Interviewer: This site on NAD synthetase from Acetobacteraceae mixes greasy side chains with charged ones and with the polar backbone of its loops. How does a binder cover such a surface while giving the polar groups partners to replace water?

The target sequence is: MAKLHFNGHWKSEFTEDEILASEGFVYLITNTLTGEKYVGRKYVWSKRTQKVPNKIRKKHLRVESNWRSYSGSSKDLTSAIASNGKDNYAFEILSIHPTRSETNFAELQEQVDRRVLSALNDNGEYEYLNKNILGRYFRKR

The starting minibinder is: HDDDDDDEEAMSELRLLLRVLRRAEARGNVRAMRFLYPILRSFARRNISSRVRRVARAIMRRVRRALRRQQ

Co-folded model of the target and the binder:
């Protein structure tokens, strides 16, 4: 049985060192009271440009992102977490990936597998808060 | 925004969608194939570029062929 780890608010089978060795991860956020879910991705590292003294060219730095506290890119989701209380949400890392491209592929695969734009719960309501795929195809209602 | 940037971004996304479709084909995952079709159609209908529309339509034809083989 894989051991569970907590890194910031994220629960997963991955250690901190494994996450930091990756470029990004695919996540699932669940409202534990309603079962509503959100699938997304987060890059672990960001690029920061730094002006080098006495040089014309800028230096690019690899900087750890805010992944430990990140609660998703959906405004509806982050507003709901603030309103309902973070303790009512589960934050899970589903998979880690060695490149941004592989992270993007894994996110898309997960969203397709879960049918995030159309899946319904037992009450006929959307199971996922995701409103679009790739920012290009939007849920109709 | 540069139109070339939008074109390259859309092409990158279509490559990801094709990769997902190939996996769905290999696994016989009809549900995934049906899910992908309207997403691809969105690319074919948007006014991004001729290249994006052509590639999206080609992938849509592949989806239709894959679905017929599952009948």
């Amino acid at each position: 049985m894989a051991k569970l780890h907590f890194n910031g608010h994220w629960k997963s089978e991955f250690t901190e060192d494994e996450i930091l060795a990756s470029e990004g991860f695919v996540y699932l956020i669940t409202n534990t009271l309603t079962g509503e879910k959100y699938v997304g991705r987060k890059y672990v590292w960001s690029k920061r440009t730094q002006k080098v003294p006495n040089k014309i060219r800028k230096k690019h730095l690899r900087v750890e992102s805010n992944w430990r506290s990140y609660s998703g890119s959906s405004k509806d989701l982050t507003s709901a977490i603030a309103s309902n209380g973070k303790d009512n949400y589960a934050f899970e890392i589903l998979s880690i990936h060695p490149t941004r491209s592989e992270t993007n592929f894994a996110e898309l695969q997960e969203q397709v597998d879960r049918r995030v734009l159309s899946a319904l719960n037992d009450n006929g309501e959307y199971e996922y808060l995701n409103k679009n795929i790739l920012g290009r195809y939007f849920r109709k209602r | 925004h540069d139109d070339d940037d939008d074109d390259e971004e859309a092409m990158s996304e279509l490559r990801l969608l094709l990769r997902v479709l190939r996996r769905a084909e290999a696994r016989g995952n009809v549900r995934a194939m049906r899910f992908l079709y309207p997403i691809l159609r969105s690319f074919a209908r948007r006014n991004i570029s001729s290249r994006v529309r052509r590639v999206a339509r080609a992938i849509m034809r592949r989806v239709r062929r894959a679905l017929r083989r599952q009948q």

Designer: It begins with two helices against the site. The first lies across target Phe105, Leu108 and Leu134, and the second meets target Val112, Ile133 and Tyr137. All structures and outcomes here are computed predictions, not measurements, and real binding may differ. Each design is made from, and compared with, the best so far, the incumbent.

Interviewer: Binder Phe35, in the second helix, rests against target Val112, Arg115, Leu117 and Ile133. Should I expect Phe35Tyr to boost binding?

Designer: Yes, a boost is predicted, and this design becomes the incumbent. The ring still meets target Val112, Arg115 and Ile133, and tyrosine adds hydrogen bonds to the backbone of Val116 and Leu117. Its hydroxyl probably satisfies loop groups that phenylalanine can only cover.

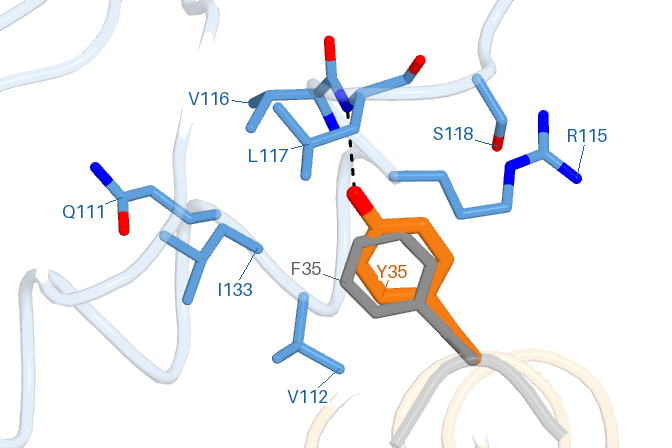
Phe35Tyr, with the old side chain gray, the new one orange, and target residues including Val112, Arg115, Val116, Leu117 and Ile133 blue. The close-ups each come from a single predicted structure, whose polar contacts are dashed; some don't hold up in repeat predictions, and the text doesn't count them.

Interviewer: Binder Glu9, in the first helix, only grazes target Arg136. Should I expect Glu9Tyr to leave binding intact, or change it?

Designer: Expect a change for the worse, so Glu9 stays. Tyrosine makes the same marginal contact, and the contacts do not explain the decline.

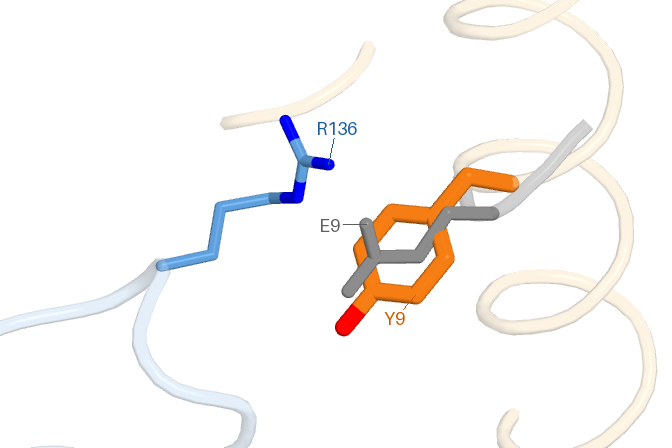
Glu9Tyr beside target Arg136.

Interviewer: A turn along, binder Glu13 lies against target Leu134 and Arg136, forming a salt bridge with the arginine. Can Glu13Asp be regarded as beneficial for engagement of the target?

Designer: No, it is predicted to be detrimental and is dropped. Aspartate keeps the salt bridge and the contact with target Leu134 but loses the packing against Arg136. Since it is a methylene shorter, reach seems to matter here beyond charge.

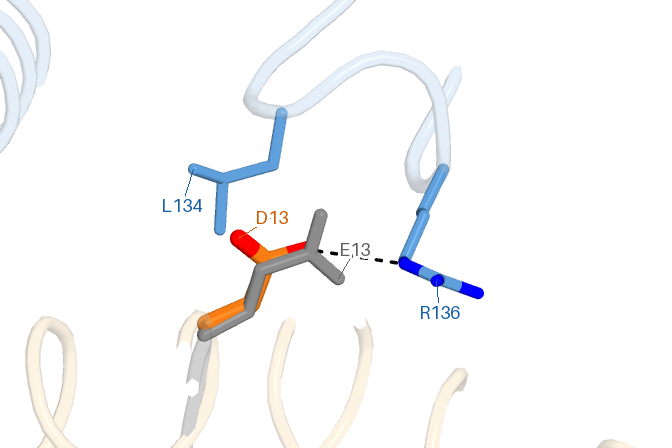
Glu13Asp with target Leu134 and Arg136.

Interviewer: Binder Pro38, in the second helix, sits against target Tyr137. Should I expect Pro38Arg to boost binding?

Designer: No, expect a steep decline, and Pro38 stays. The prediction gives no reliable placement, so the new contacts are unknown. Proline's compact ring may suit the tyrosine or shape the helix, while a long cation might be unwelcome near target Arg115.

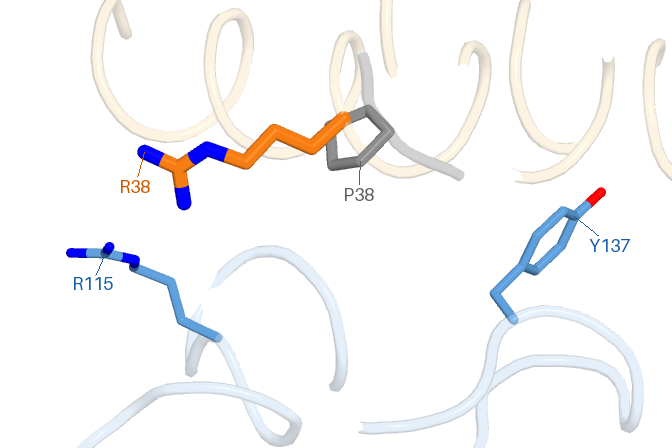
Pro38Arg with target Arg115 and Tyr137.

Interviewer: Binder Ala32, in the same helix, just brushes target Val112. Should I expect Ala32Val to preserve binding, or change it?

Designer: The predicted change is for the worse, so the incumbent keeps alanine. Valine does make fuller contact with target Val112, which leaves the loss unexplained by contacts. One possibility is that its branching near the backbone suits the helix less well.

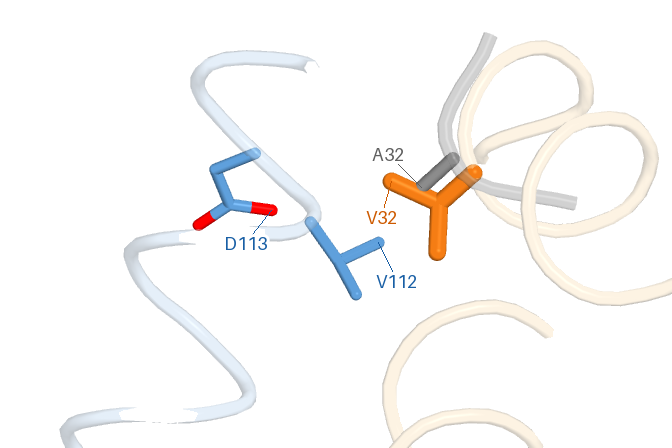
Ala32Val beside target Val112 and Asp113.

Interviewer: Binder Arg19, in the first helix, forms a salt bridge with target Glu102 and leans on Phe105. Can Arg19Lys be regarded as beneficial?

Designer: No, it is predicted to be strongly detrimental, and arginine stays. Lysine still meets target Phe105 but loses the salt bridge. Elsewhere, binder Arg31 loses its packing with target Arg115, and binder Phe43 with target Leu134. Positive charge alone appears insufficient, and pairing with the glutamate probably needs arginine's length and broad guanidinium group.

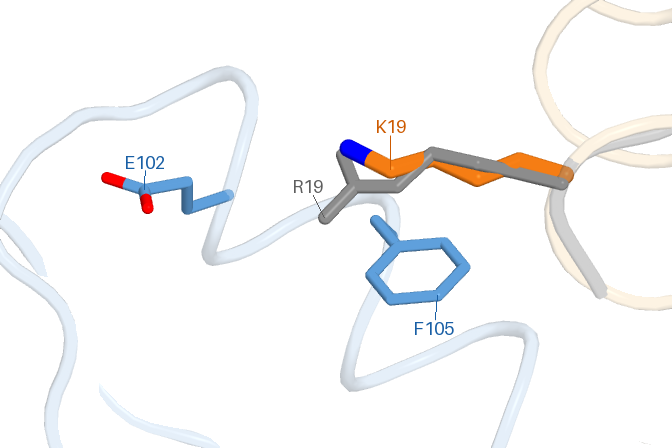
Arg19Lys with target Glu102 and Phe105.

Interviewer: Binder Leu16, also in the first helix, contacts target Asn104 and Phe105. Should I expect Leu16Met to strengthen binding?

Designer: Yes, a gain is predicted, and Met16 joins Tyr35 in the incumbent. Methionine touches the same target residues, so no new partner explains the gain. Its flexible, unbranched chain may settle more comfortably against the aromatic ring.

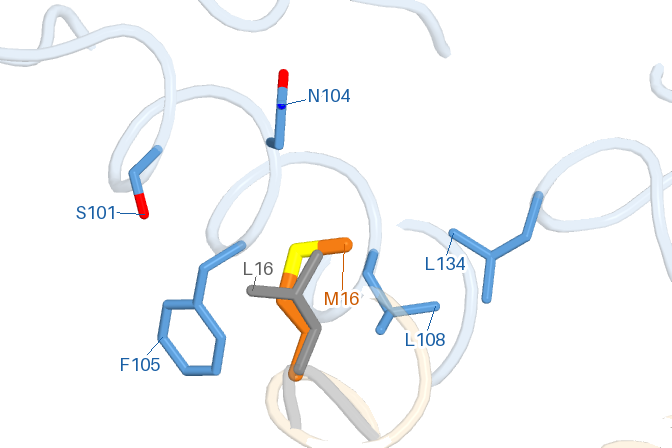
Leu16Met among target Ser101, Asn104, Phe105, Leu108 and Leu134.

Interviewer: Binder Glu13 still contacts target Leu134 and pairs with the charge of Arg136. Should I expect Glu13Gln to leave binding intact, or change it?

Designer: Expect a change for the better, and the substitution is carried forward. Glutamine gives up the salt bridge but hydrogen-bonds to target Arg136 and to the backbone of Leu134, against which it still rests. Binder Asp6 also gains a backbone hydrogen bond with target Arg136. An amide can both donate and accept hydrogen bonds, which probably suits this loop better than a carboxylate that only accepts.

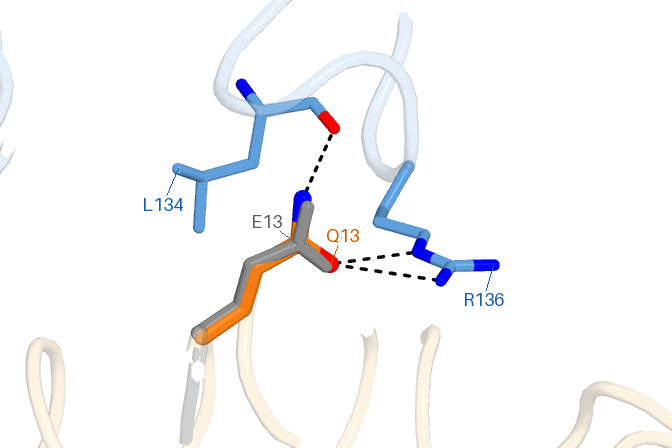
Glu13Gln with target Leu134 and Arg136.

Interviewer: With binder Gln13 now hydrogen-bonded to target Leu134 and Arg136, can Gln13Met be regarded as beneficial for engagement?

Designer: No, the modelled effect is detrimental, so Gln13 remains. Methionine touches both target residues but hydrogen-bonds to neither, and binder Asp6 loses its backbone hydrogen bond and salt bridge with target Arg136. Nonpolar contact apparently cannot replace that polar network.

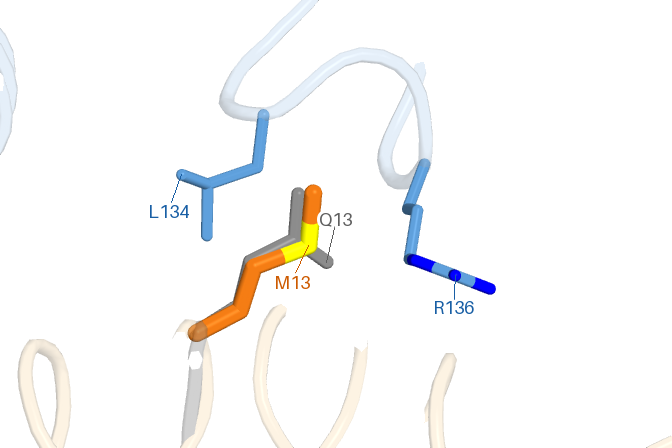
Gln13Met beside target Leu134 and Arg136.

Interviewer: Binder Ile39, in the second helix, nestles against target Ile133 and Tyr137. Should I expect Ile39Met to boost binding?

Designer: No, expect a decline, and the incumbent stands. Methionine keeps both partners, so the contacts offer no clear cause. The stiffer, branched isoleucine may fit this patch already, whereas methionine must give up more freedom to lie there.

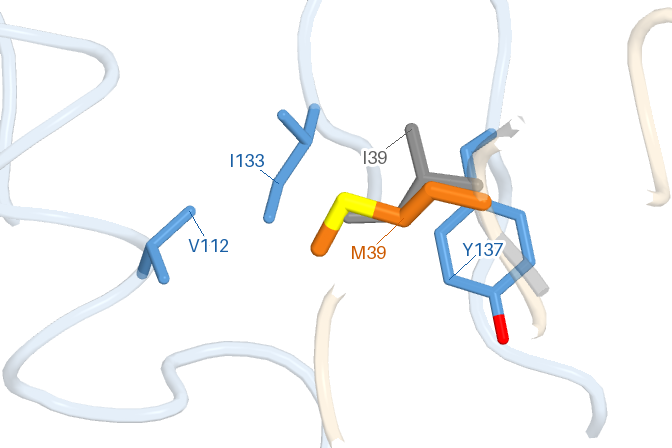
Ile39Met with target Val112, Ile133 and Tyr137.

Interviewer: Binder Ile48, in a loop, scarcely reaches target Arg136. Should I expect Ile48Tyr to leave binding intact, or change it?

Designer: Expect it to leave binding about the same, and it is not adopted. Tyrosine lies against target Arg136 and hydrogen-bonds to it, but binder Phe43 loses its packing with target Leu134. The gain and loss may cancel.

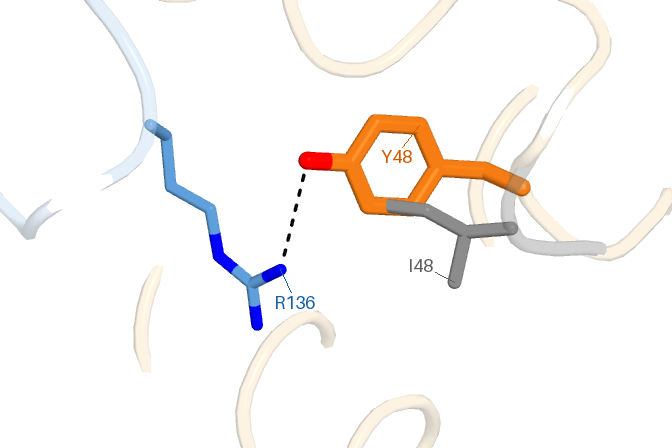
Ile48Tyr beside target Arg136.

Interviewer: Back at binder Ile39, against target Ile133 and Tyr137, can Ile39Asp be regarded as beneficial?

Designer: No, it is predicted to be severely detrimental and is discarded. No trustworthy arrangement emerges from which to read contacts. A likely reason is that aspartate removes nonpolar surface and puts a charge against a greasy patch, where shedding its water is costly.

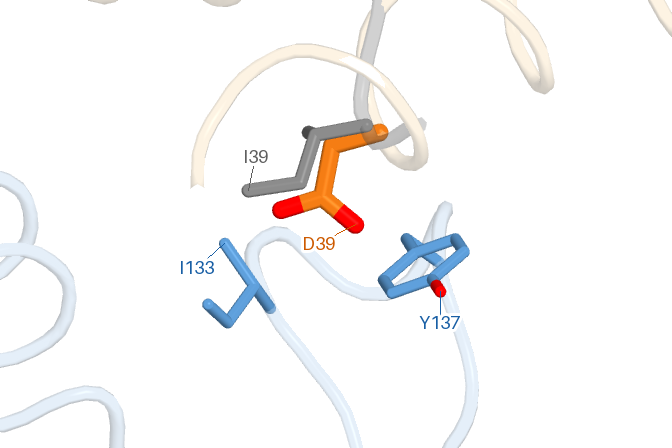
Ile39Asp laid onto the earlier design's pose, with target Ile133 and Tyr137.

Interviewer: Binder Arg19 bridges to target Glu102 while lying on Phe105. Should I expect Arg19Phe to improve binding?

Designer: No, expect a large decline, so Arg19 is retained. Phenylalanine contacts target Phe105 but cannot form the salt bridge. Both lysine and phenylalanine keep the ring contact, lose the bridge and fare much worse, which points to the pairing with target Glu102 as the important feature.

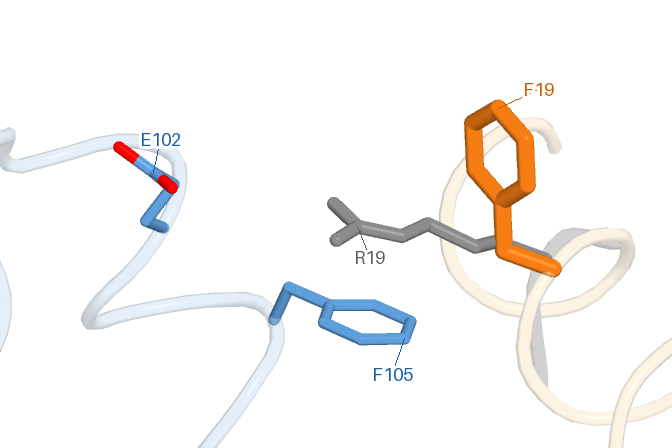
Arg19Phe with target Glu102 and Phe105.

Interviewer: Binder Gln13 hydrogen-bonds to target Arg136 and the Leu134 backbone. Should I expect Gln13Ile to preserve binding, or change it?

Designer: Expect a change greatly for the worse, and glutamine stays. This design's placement is too uncertain to describe. Like methionine, isoleucine lacks the amide, and its branching may also crowd the target loop, which could explain the larger loss.

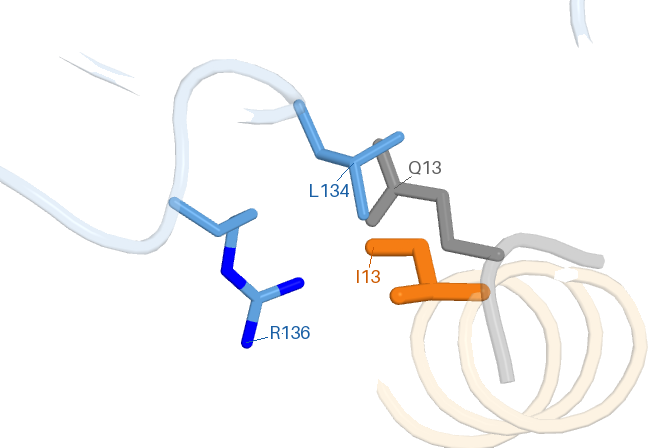
Gln13Ile with target Leu134 and Arg136.

Interviewer: Binder Phe43, in the second helix, covers target Leu134 and Arg136. Can Phe43Lys be regarded as beneficial for engagement?

Designer: No, the computed effect is highly detrimental, and Phe43 is kept. Lysine contacts target Tyr137 instead and brings positive charge near Arg136. Binder Asp6 loses its backbone hydrogen bond and salt bridge with that arginine, and binder Arg31 its packing with target Arg115, although binder Tyr35 gains packing with target Leu117. Repulsion and the loss of aromatic cover probably both contribute.

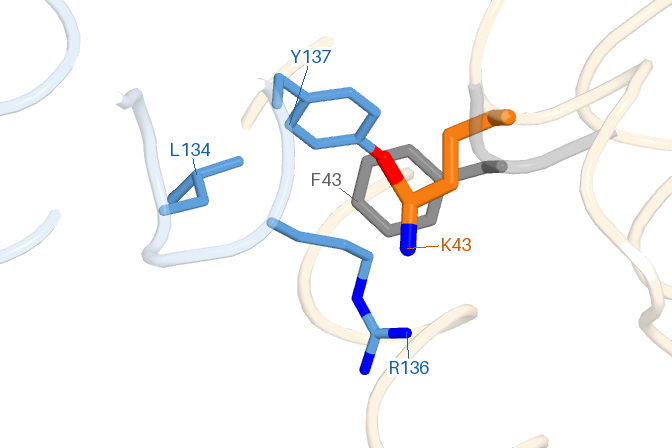
Phe43Lys among target Leu134, Arg136 and Tyr137.

Interviewer: Binder Glu9 remains at the fringe of target Arg136. Should I expect reversing its charge with Glu9Lys to boost binding?

Designer: No, expect essentially no change, and the incumbent stands. Lysine also only skims target Arg136, so charge at this position seems to count for little.

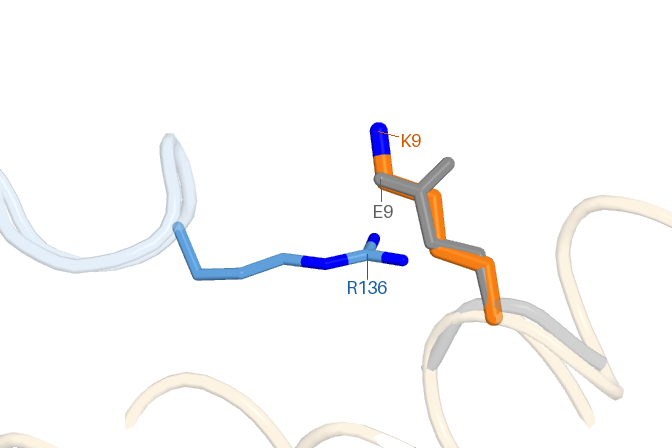
Glu9Lys beside target Arg136.

Interviewer: Its neighbour in the first helix, binder Ala10, also hardly meets target Arg136. Should I expect Ala10Arg to leave binding intact, or change it?

Designer: It is predicted to leave binding intact, and is not carried forward. The new arginine lies against target Arg136 despite their like charges, and binder Glu9 gains a salt bridge to that residue. Meanwhile binder Asp6 loses its backbone hydrogen bond there, and binder Ser42 its contact with target Tyr137. These shifts plausibly offset one another.

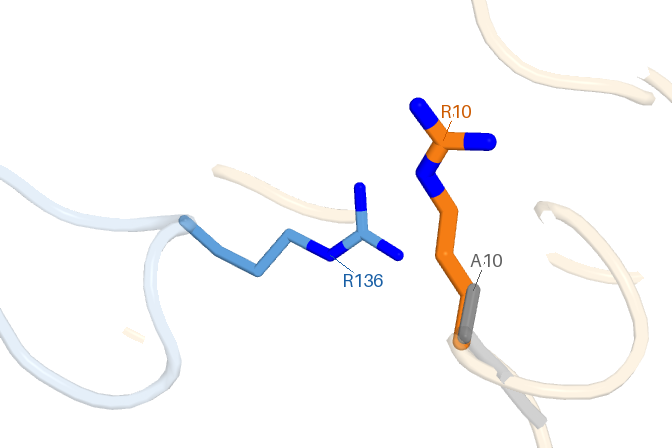
Ala10Arg with target Arg136.

Interviewer: Given binder Glu9's faint contact with target Arg136 in the incumbent, can Glu9Ala be regarded as beneficial?

Designer: No, it is predicted to be inconsequential, and Glu9 stays. Alanine's contact is just as slight. With both lysine and alanine tolerated, the earlier decline with tyrosine more likely reflects something about that bulky ring than the missing acid.

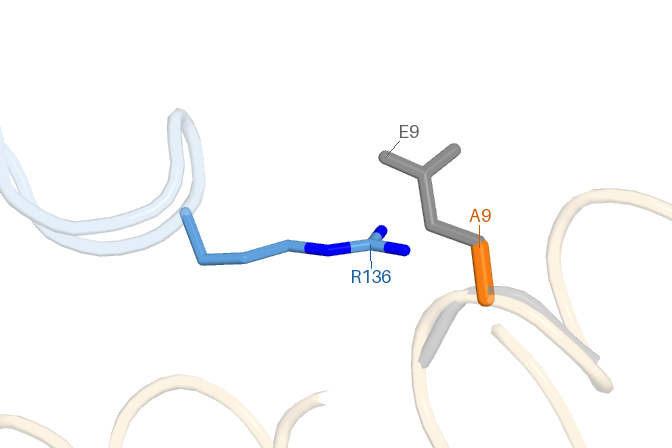
Glu9Ala beside target Arg136.

Interviewer: Binder Arg31, in the second helix, lies against target Arg115, putting like charges close together. Should I expect Arg31Ile to boost binding?

Designer: No, expect no real change, so Arg31 remains. Isoleucine keeps the contact with target Arg115 and removes the like-charge pairing. That repulsion seems to cost little, perhaps because water screens it.

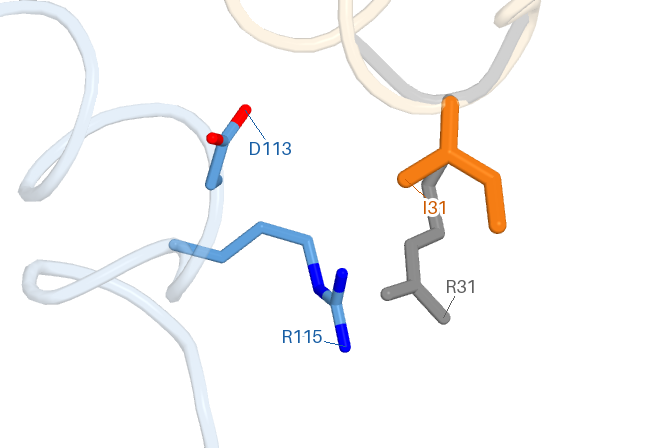
Arg31Ile with target Asp113 and Arg115.

Interviewer: Which design is best overall?

Designer: The incumbent carrying Phe35Tyr, Leu16Met and Glu13Gln. It is predicted to be far better than the start, and its interface is modelled with confidence.

Its sequence is: HDDDDDDEEAMSQLRMLLRVLRRAEARGNVRAMRYLYPILRSFARRNISSRVRRVARAIMRRVRRALRRQQ

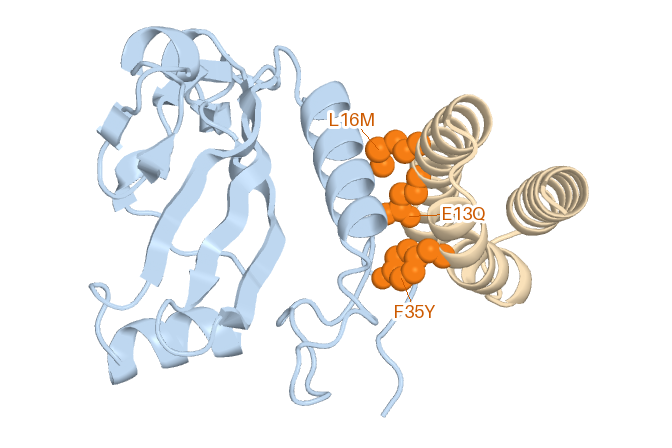
The whole final complex, with the target pale blue, the binder pale orange, and the substituted side chains Gln13, Met16 and Tyr35 as orange spheres.

Interviewer: What does this target want from a binder?

Designer: The predictions favor a fitted nonpolar core with hydrogen bonds to the target's loop backbone. At binder position 35 they favor tyrosine, reaching the backbone of target Val116 and Leu117. At binder position 13 they favor glutamine, whose amide serves target Leu134 and Arg136, over acidic or nonpolar alternatives. Binder position 19 calls for arginine, paired with target Glu102.

For packing, they favor binder Met16 against target Asn104 and Phe105, binder Pro38 and Ile39 against target Tyr137, and binder Phe43 over target Leu134 and Arg136. Binder Leu17, Val20 and Leu36 complete the greasy face, though no substitution tests them.

They argue against putting charges at binder positions 38, 39 and 43, and against extra bulk such as valine at 32 or tyrosine at 9. The substitutions at binder positions 9, 10, 31 and 48 bring no predicted gain. Those the predictions reward keep roughly the original size of a side chain already in the interface and refine its shape or hydrogen bonding.